Mutating a nanobody against a SiaC family protein

The target is a bacterial SiaC family regulatory phosphoprotein domain-containing protein.

Target sequence: MELLSRVASISSPAVYFDPENGQLTMSGESYPENTFEFYAPIIGWLKAFVAETDFAITLTLELAYLNTGSVKCLMDIFDLLEDAFQEGRQVLIIWRYHKKNSRALETAEEFSEDLMLPFQIEAL

Starting nanobody, numbered sequentially rather than by an antibody scheme: QVQLQESGGGLVQAGGSLRLSCAASGNTISGFYVGWYRQAPGKEREFVAGIGRRRTNYADSVKGRFTISRDNAKNTVYLQMNSLKPEDTAVYYCAADDFDTYEEYWGQGTQVTVSS

Predicted starting complex, target first:
């Protein structure tokens, strides 16, 4: 599989998904004009990675803002990872937020509800 | 390929309850994200509640009063609306998102009117 790498823009996060080690990162703000167009390749890559490899997966997120479309795409990503975790895959989500951004903390707490996979919320 | 039909709207007094239904035909929506949205006259459409495969999310203005739920056997998503207020008056739409194709399907809307 190929490395998935995206440079951050004003409205979309940086993405660095390394197929050789399972260290996956996203950072920045997420309110792209076409949210499904932005997230579809990311979700497709992750589905293939889960199916084709057995690495432990660490998804590290530092997302300052998410529009509604991004929230529903992240819900799908987290459900995909939860399914893998329920099937025995080693999975960790690390959500990092700036301490002045209480909305990002609230968002992370809401996402972590009803997930059994390890979900760590870290102040920066 | 998916058609959505909302029902259950109507006129209700403040403090009352309604249950909206979003019935799907043409294909199953059991794996889809389904959202409820509303639009009052002269305002933009706003998010109300959503349900994915495992989780729900709600707009702050409806938390604790509205509950979204899914019955996959009936291919239907519900919005239970309690403690209704006049500001909840709007046309309510459901929308279903297919995460495999990222296509989005919308219903025609159902009117909810809350009188004081």
């Amino acid at each position: 599989m190929e490395l998935l790498s995206r440079v951050a823009s004003i409205s979309s996060p940086a993405v660095y998904f390394d197929p050789e080690n399972g260290q996956l990162t996203m950072s920045g703000e997420s309110y792209p004009e076409n949210t499904f167009e932005f997230y579809a390749p990311i979700i497709g890559w992750l589905k293939a990675f889960v199916a084709e490899t057995d690495f432990a997966i660490t998804l590290t997120l530092e997302l300052a803002y998410l529009n509604t479309g991004s929230v529903k795409c992240l819900m799908d990503i987290f459900d995909l990872l939860e399914d893998a975790f329920q099937e025995g895959r080693q999975v960790l989500i690390i959500w990092r937020y700036h301490k002045k951004n209480s909305r990002a903390l609230e968002t992370a707490e809401e996402f972590s509800e009803d997930l059994m996979l390890p979900f760590q919320i870290e102040a920066l | 390929q998916v058609q959505l039909q909302e029902s259950g709207g109507g006129l209700v007094q403040a403090g009352g309850s309604l249950r909206l239904s979003c019935a799907a035909s043409g294909n199953t929506i059991s794996g889809f994200y389904v959202g409820w949205y509303r639009q009052a006259p002269g305002k933009e459409r706003e998010f109300v509640a959503g349900i994915g495969r495992r989780r729900t999310n709600y707009a702050d203005s409806v938390k604790g009063r509205f509950t979204i739920s899914r019955d996959n056997a009936k291919n239907t998503v519900y919005l239970q609306m309690n403690s209704l207020k006049p500001e909840d008056t709007a046309v309510y739409y459901c929308a279903a998102d297919d995460f495999d194709t990222y296509e989005e399907y919308w219903g025609q809307g159902t009117q909810v009117t809350v009188s004081s």

Every structure here is computed, and every verdict on binding comes from a predicted interface, with nothing measured.

The first design changes the nanobody's Tyr33 to Lys, in CDR1, where the ring rests against target Lys72 and Met75. In a phrase, the predicted result is far worse. No reliable binding pose emerges, so there are no new contacts to read. I suspect the site dislikes losing a flat packing surface and gaining a positive charge beside the target's lysine.

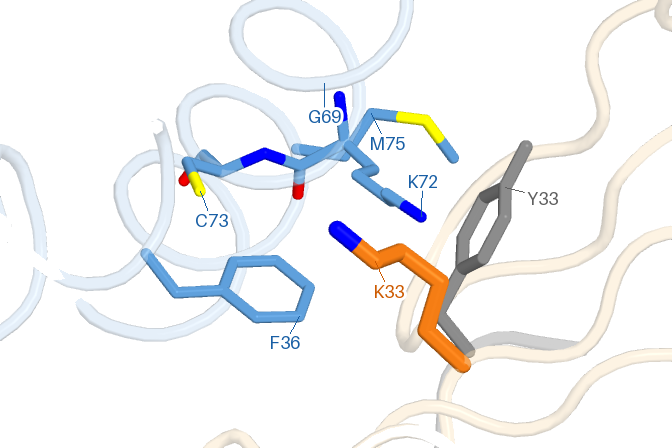
Tyr33 to Lys, overlaid on the earlier pose near target Lys72 and Met75, with the old side chain gray, the new one orange and target residues blue. These views use one predicted model apiece and draw its polar contacts as dashes; only those that persist from model to model count as bonds in the text.

Again from the starting nanobody, we take Tyr33 to Phe and, in CDR2, Arg55 to Met. The arginine lies against target Met75, hydrogen bonds to its backbone and forms a salt bridge with target Asp79. With these mutations, the binder is predicted to hold the target far more firmly, and this becomes the running best. Phe33 keeps the tyrosine's contacts, while Met55 settles among target Met75, Phe78, Phe111 and Leu115. The binder's Arg54 also gains a hydrogen bond to the backbone of target Asp79. Filling that hydrophobic patch is probably worth more than the lost salt bridge, though the two mutations cannot be credited separately.

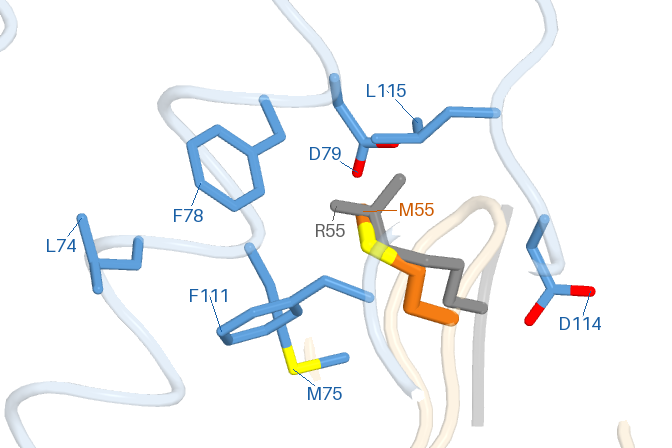
Arg55 to Met, with target Met75, Phe78, Asp79, Phe111 and Leu115.

Next is Thr56 to Ile, at a CDR2 residue that only grazes target Met75 and Asp114. The variant shows a large loss in predicted affinity and is dropped. Isoleucine grazes the same residues, so the contacts leave the loss unexplained.

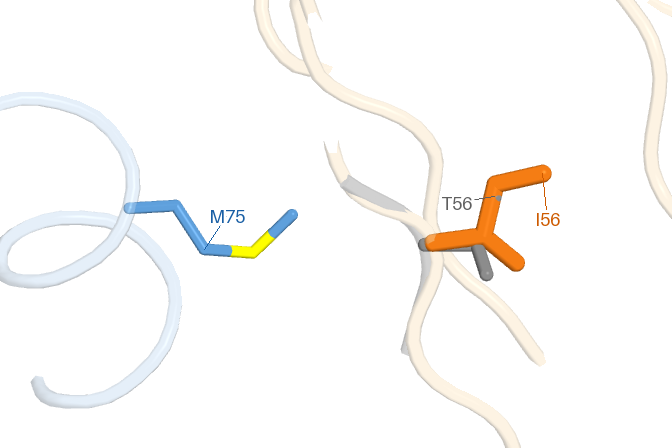
Thr56 to Ile, beside target Met75.

In CDR3, we change Phe99 to Val, removing a ring that sits against target Phe36, Lys72, Cys73 and Asp76. If I had to sum up the prediction in a word, it would be neutral, and the running best stands. Valine merely brushes target Asp76. Elsewhere, the binder's Asn57 gains a hydrogen bond to target Glu110, and its Arg53 loses a salt bridge to target Asp79. The ring apparently contributes less than its contacts suggest.

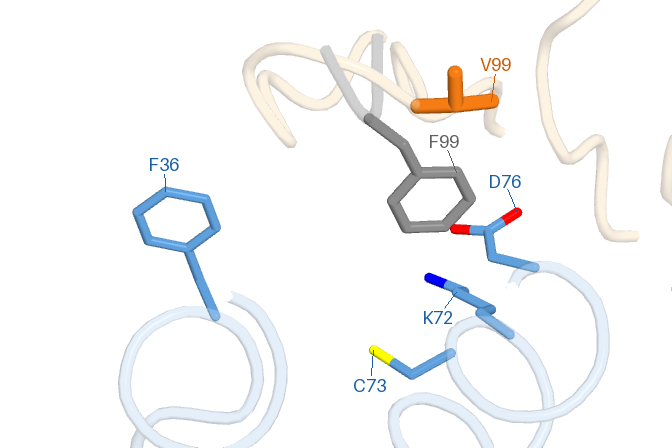
Phe99 to Val, with target Phe36, Lys72, Cys73 and Asp76.

Back in CDR2, the mutation is Arg54 to His. The arginine leans on target Asp79 and Glu82, hydrogen bonds to the Asp79 backbone, and forms salt bridges with Asp79 and Asp83. With histidine, the modelled binder holds on more firmly, and this is now the running best. His54 keeps the packing, hydrogen bonds to target Asp83 and reaches Asp79 through its own backbone. The backbones of binder Arg53 and Met55 now also bond to target Asp79, and that of Thr56 to target Asp114. The binder does give up the salt bridge from Arg53 to target Asp79, and some packing by Phe99 and Tyr102. My reading is that the compact ring lets CDR2 seat more closely, which matters more than extra charge.

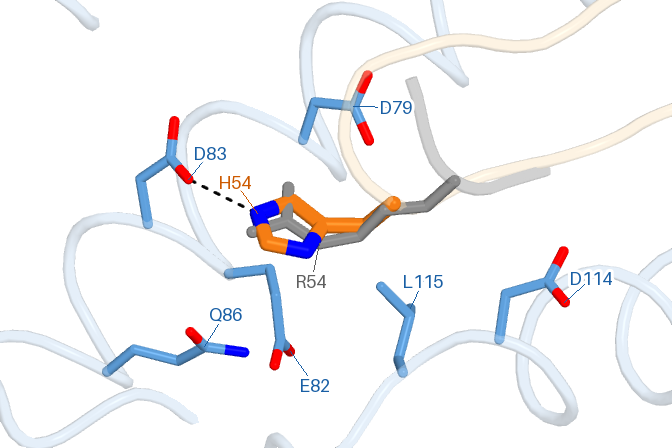
Arg54 to His, with target Asp79, Glu82, Asp83 and Asp114.

The next design pairs Arg53 to Tyr in CDR2 with Asp100 to Ser in CDR3. Arg53 lies along target Asp79, bonds to it through the backbone and forms a salt bridge with target Asp83, while Asp100 pairs with target Lys47. Predicted affinity falls steeply, so neither mutation is kept. The model finds no convincing pose. Removing a charge pair from each loop is a plausible cause, but this design cannot apportion the blame.

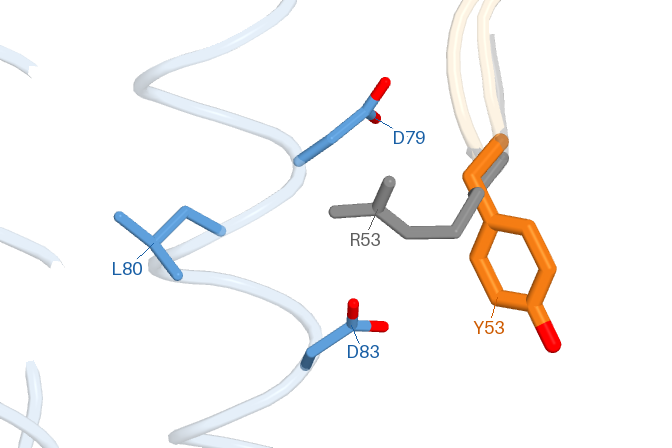
Arg53 to Tyr, with target Asp79, Leu80 and Asp83.

We then change Asn57 to Leu, where CDR2 meets target Val71 and Met75. The one-word prediction is worse, and asparagine stays. Leucine touches the same residues, while the binder's Met55 picks up contact with target Asp114 and loses its backbone hydrogen bond to target Asp79. Although leucine ought to suit such nonpolar neighbours, it may nudge the loop out of position.

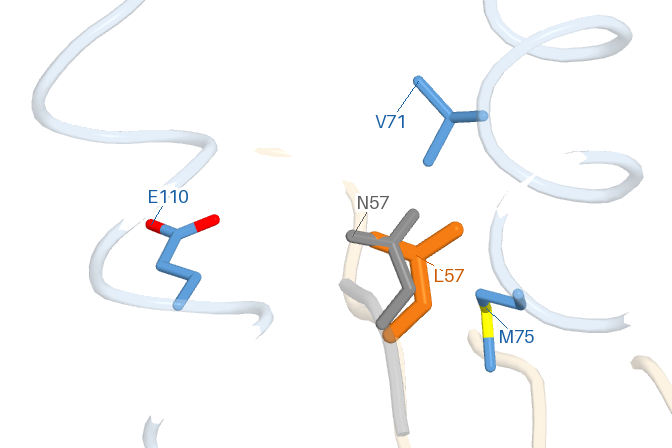
Asn57 to Leu, with target Val71, Met75 and Glu110.

His54 to Thr replaces the ring that lies against target Asp79 and Glu82 and hydrogen bonds to Asp83. With threonine, the binder is expected to hold the target much less firmly, and we keep histidine. Thr54 hydrogen bonds to target Asp79 but loses the packing and the link to Asp83. Binder Met55 again loses its backbone bond to target Asp79, and CDR3 trades contacts with target Ile43 and Lys47 for Phe36. Threonine is probably too short to span this acidic stretch of helix.

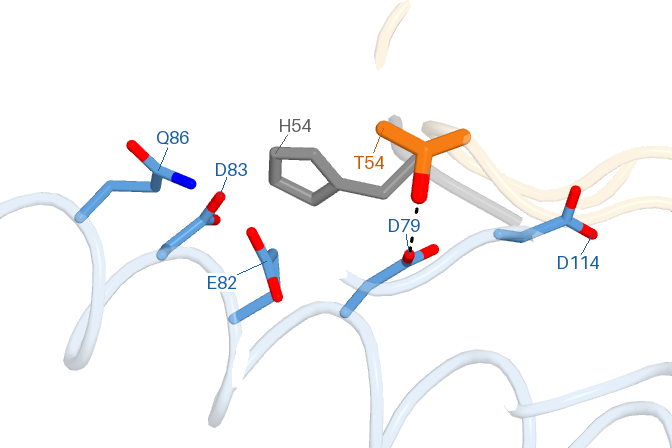
His54 to Thr, with target Asp79, Glu82 and Asp83.

Another design combines Gly50 to Ser in CDR2 with Phe99 to Met. The glycine hardly reaches target Met75. In the running best, Phe99 lies against target Ile43, Lys47 and Asp76, with a backbone hydrogen bond to Lys47. The variant comes out about level in predicted affinity and is not carried forward. Ser50 remains peripheral, Met99 rests on target Lys72 and Asp76, and binder Arg53 gains a salt bridge to target Asp76. Both positions seem accommodating, unless opposite effects are cancelling.

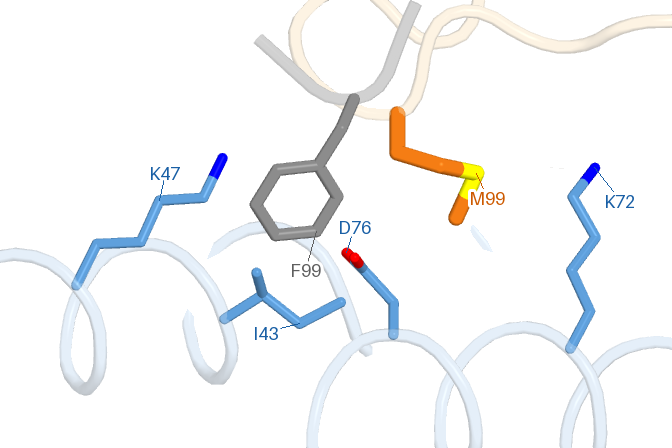
Phe99 to Met, with target Ile43, Lys47, Lys72 and Asp76.

Now we take Arg53 to Ser on its own, removing the side chain that packs along target Asp79 and pairs with Asp83. The short version of the prediction is much worse, so arginine stays. Serine preserves the backbone hydrogen bond to target Asp79 but loses both the packing and the salt bridge, and a new contact between binder Met55 and target Asp114 does not make up for it. Reach and positive charge appear to matter here, which would also fit the design containing Tyr53.

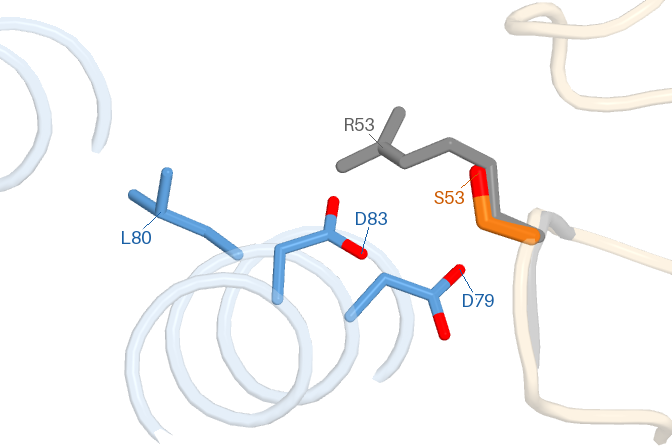
Arg53 to Ser, with target Asp79, Leu80 and Asp83.

Met55 to Val changes the side chain nestled among target Met75, Phe78, Phe111 and Leu115. With valine, the computed hold on the target is far weaker, and methionine is retained. No dependable pose is found. Valine is hydrophobic too, but it is short and branches next to the backbone, so it likely cannot extend into the patch as methionine does.

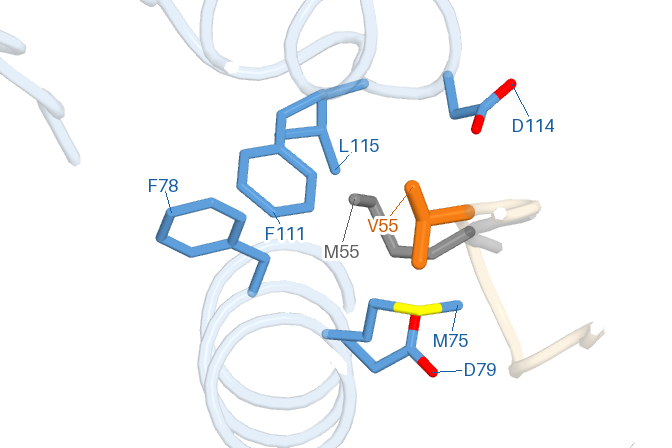
Met55 to Val, overlaid on the earlier pose among target Met75, Phe78, Phe111 and Leu115.

In CDR3, we change Asp97 to Glu. The aspartate sits against target Lys72 and forms a salt bridge with it. This variant gains predicted affinity and takes over as the running best. Glu97 keeps the salt bridge, though it comes close to the like charge of target Asp76, and binder Met55 adds contact with target Asp114. The extra methylene may let the charges pair more comfortably, but the contacts alone do not make the gain obvious.

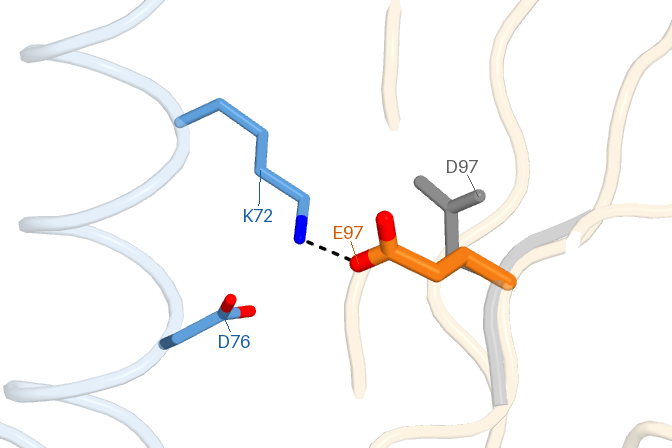
Asp97 to Glu, with target Lys72 and Asp76.

On that background we combine His54 to Asn with Asp100 to Tyr. The histidine engages target Asp79, Glu82 and Asp83, and the aspartate pairs with target Lys47. I would sum up the predicted outcome as far worse, and both are discarded. Asn54 reproduces the histidine's contacts and adds a side-chain hydrogen bond to target Asp79, whereas Tyr100 scarcely meets target Lys47. Binder Met55 loses its packing and backbone bond with target Asp79, and binder Phe99 leaves target Ile43. The missing salt bridge, a loosened CDR2 or both could be responsible.

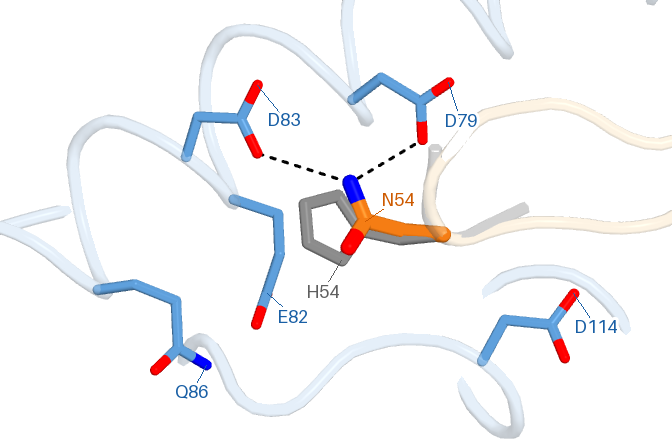
His54 to Asn, with target Asp79, Glu82 and Asp83.

We return to Phe99 to Val, with the ring now against target Ile43, Lys47 and Asp76. With valine, the binder is predicted to hold about as firmly as before, and the running best is unchanged. The packing disappears, leaving the backbone hydrogen bond to target Lys47. Since valine is tolerated in both backgrounds, I doubt this side chain bears much load.

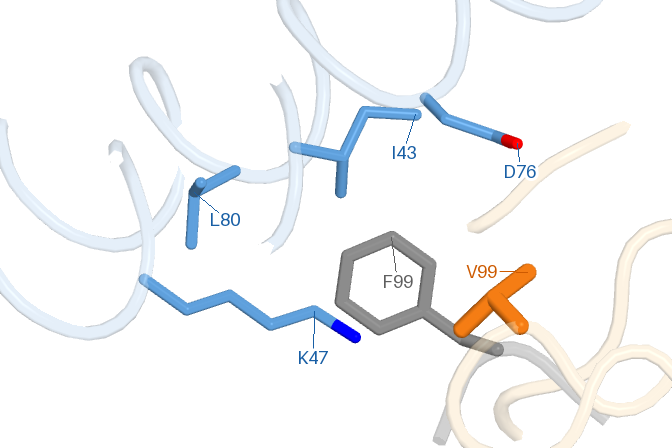
Phe99 to Val, with target Ile43, Lys47 and Asp76.

Thr56 to Ile also comes round again, and here the threonine hydrogen bonds to target Asp114 through both backbone and side chain. Predicted affinity is roughly at parity, so threonine remains. Ile56 keeps only the backbone bond, and binder Met55 loses contact with target Asp114. The hydroxyl thus looks dispensable in this setting. The same mutation was costly earlier, perhaps because the backbone bond was not yet there to steady the loop.

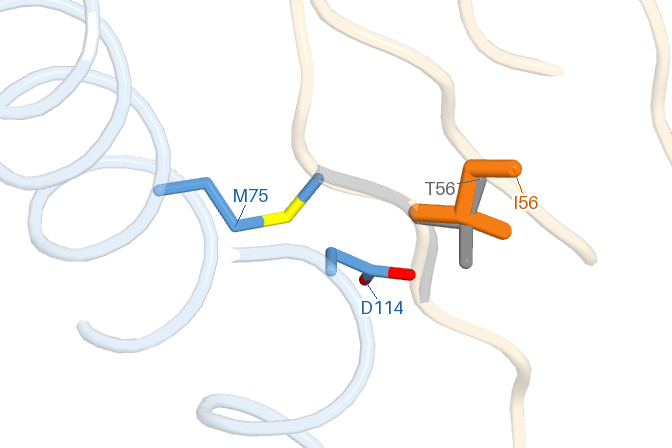
Thr56 to Ile, with target Met75 and Asp114.

Next come Gly52 to Val in CDR2 and Glu97 to Trp. The glycine just skims target Met75 and Asp79, and the glutamate pairs with target Lys72. In brief, the prediction is much worse, and neither is adopted. The model cannot place the binder with any assurance. Valine could crowd the target helix or strain the loop, and tryptophan replaces a charge partner with bulk, so either might be the cause.

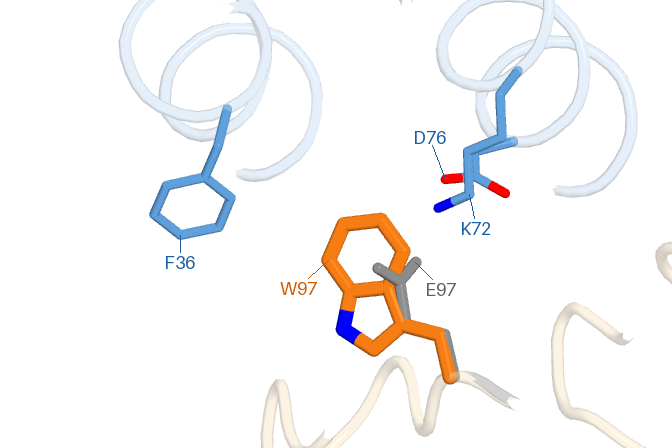
Glu97 to Trp, overlaid on the earlier pose near target Phe36, Lys72 and Asp76.

We also try Arg53 to His together with Met55 to Arg. Arg53 supplies the salt bridge to target Asp83, and Met55 occupies the hydrophobic patch around target Phe78 and Phe111. With this pair, the binder is expected to hold far less firmly, and the running best stands. There is no trustworthy pose to inspect. Histidine is shorter than arginine and mostly uncharged, while Arg55 brings charge to a nonpolar site. The starting nanobody did dock with Arg55, so that residue alone need not prevent a pose.

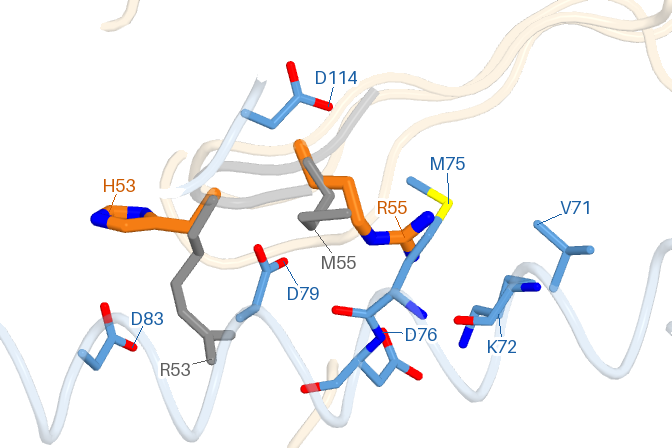
Arg53 to His and Met55 to Arg, overlaid on the earlier pose near target Met75, Asp79, Asp83 and Asp114.

Asp100 to Leu alters only the CDR3 residue paired with target Lys47. The variant loses predicted affinity and is set aside. Leucine makes only glancing contact with the lysine, and nothing replaces the salt bridge. That charge pair therefore seems useful, and its removal probably contributed to the losses in the designs containing Ser100 or Tyr100.

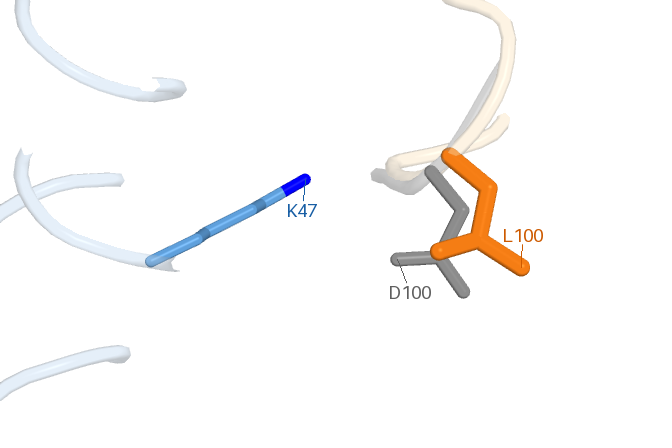
Asp100 to Leu, beside target Lys47.

The best design overall carries Tyr33 to Phe, Arg54 to His, Arg55 to Met and Asp97 to Glu. It is predicted to bind far better than the starting nanobody, and its interface is modelled with confidence.

Final sequence: QVQLQESGGGLVQAGGSLRLSCAASGNTISGFFVGWYRQAPGKEREFVAGIGRHMTNYADSVKGRFTISRDNAKNTVYLQMNSLKPEDTAVYYCAAEDFDTYEEYWGQGTQVTVSS

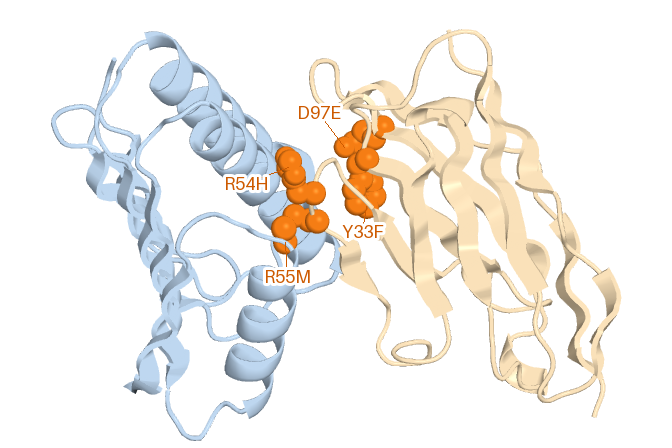
The whole final complex, with the target pale blue, the binder pale orange and the side chains that differ from the start as orange spheres.

Against this largely helical surface, the predictions favor a closely seated CDR2. Binder position 55 wants a long, flexible, nonpolar side chain, methionine here, for the patch formed by target Met75, Phe78, Phe111 and Leu115. Beside it, the acidic stretch of target Asp79, Glu82 and Asp83 is best met by the binder's Arg53 and His54, with backbone hydrogen bonds tying the loop to target Asp79 and Asp114.

The predictions also favor an aromatic ring at binder position 33, against target Lys72 and Met75, and acidic CDR3 residues for the target's lysines: Glu97 for Lys72 and Asp100 for Lys47. In the framework, binder Phe47 rests on target Thr68, while Asp60 and Lys63 pair with target Arg103 and Glu110, although none of these is tested by mutation. Binder position 99 tolerates other nonpolar residues, and tolerance at 56 depends on the background.

What the predictions discourage is lysine at binder position 33, short side chains at 53 to 55, leucine at 57, and giving up the charge at 53 or 100. Extra hydrophobicity is no general remedy on this target, and it appears to pay where the side chain can reach into a nonpolar patch while the loop keeps its hydrogen bonds.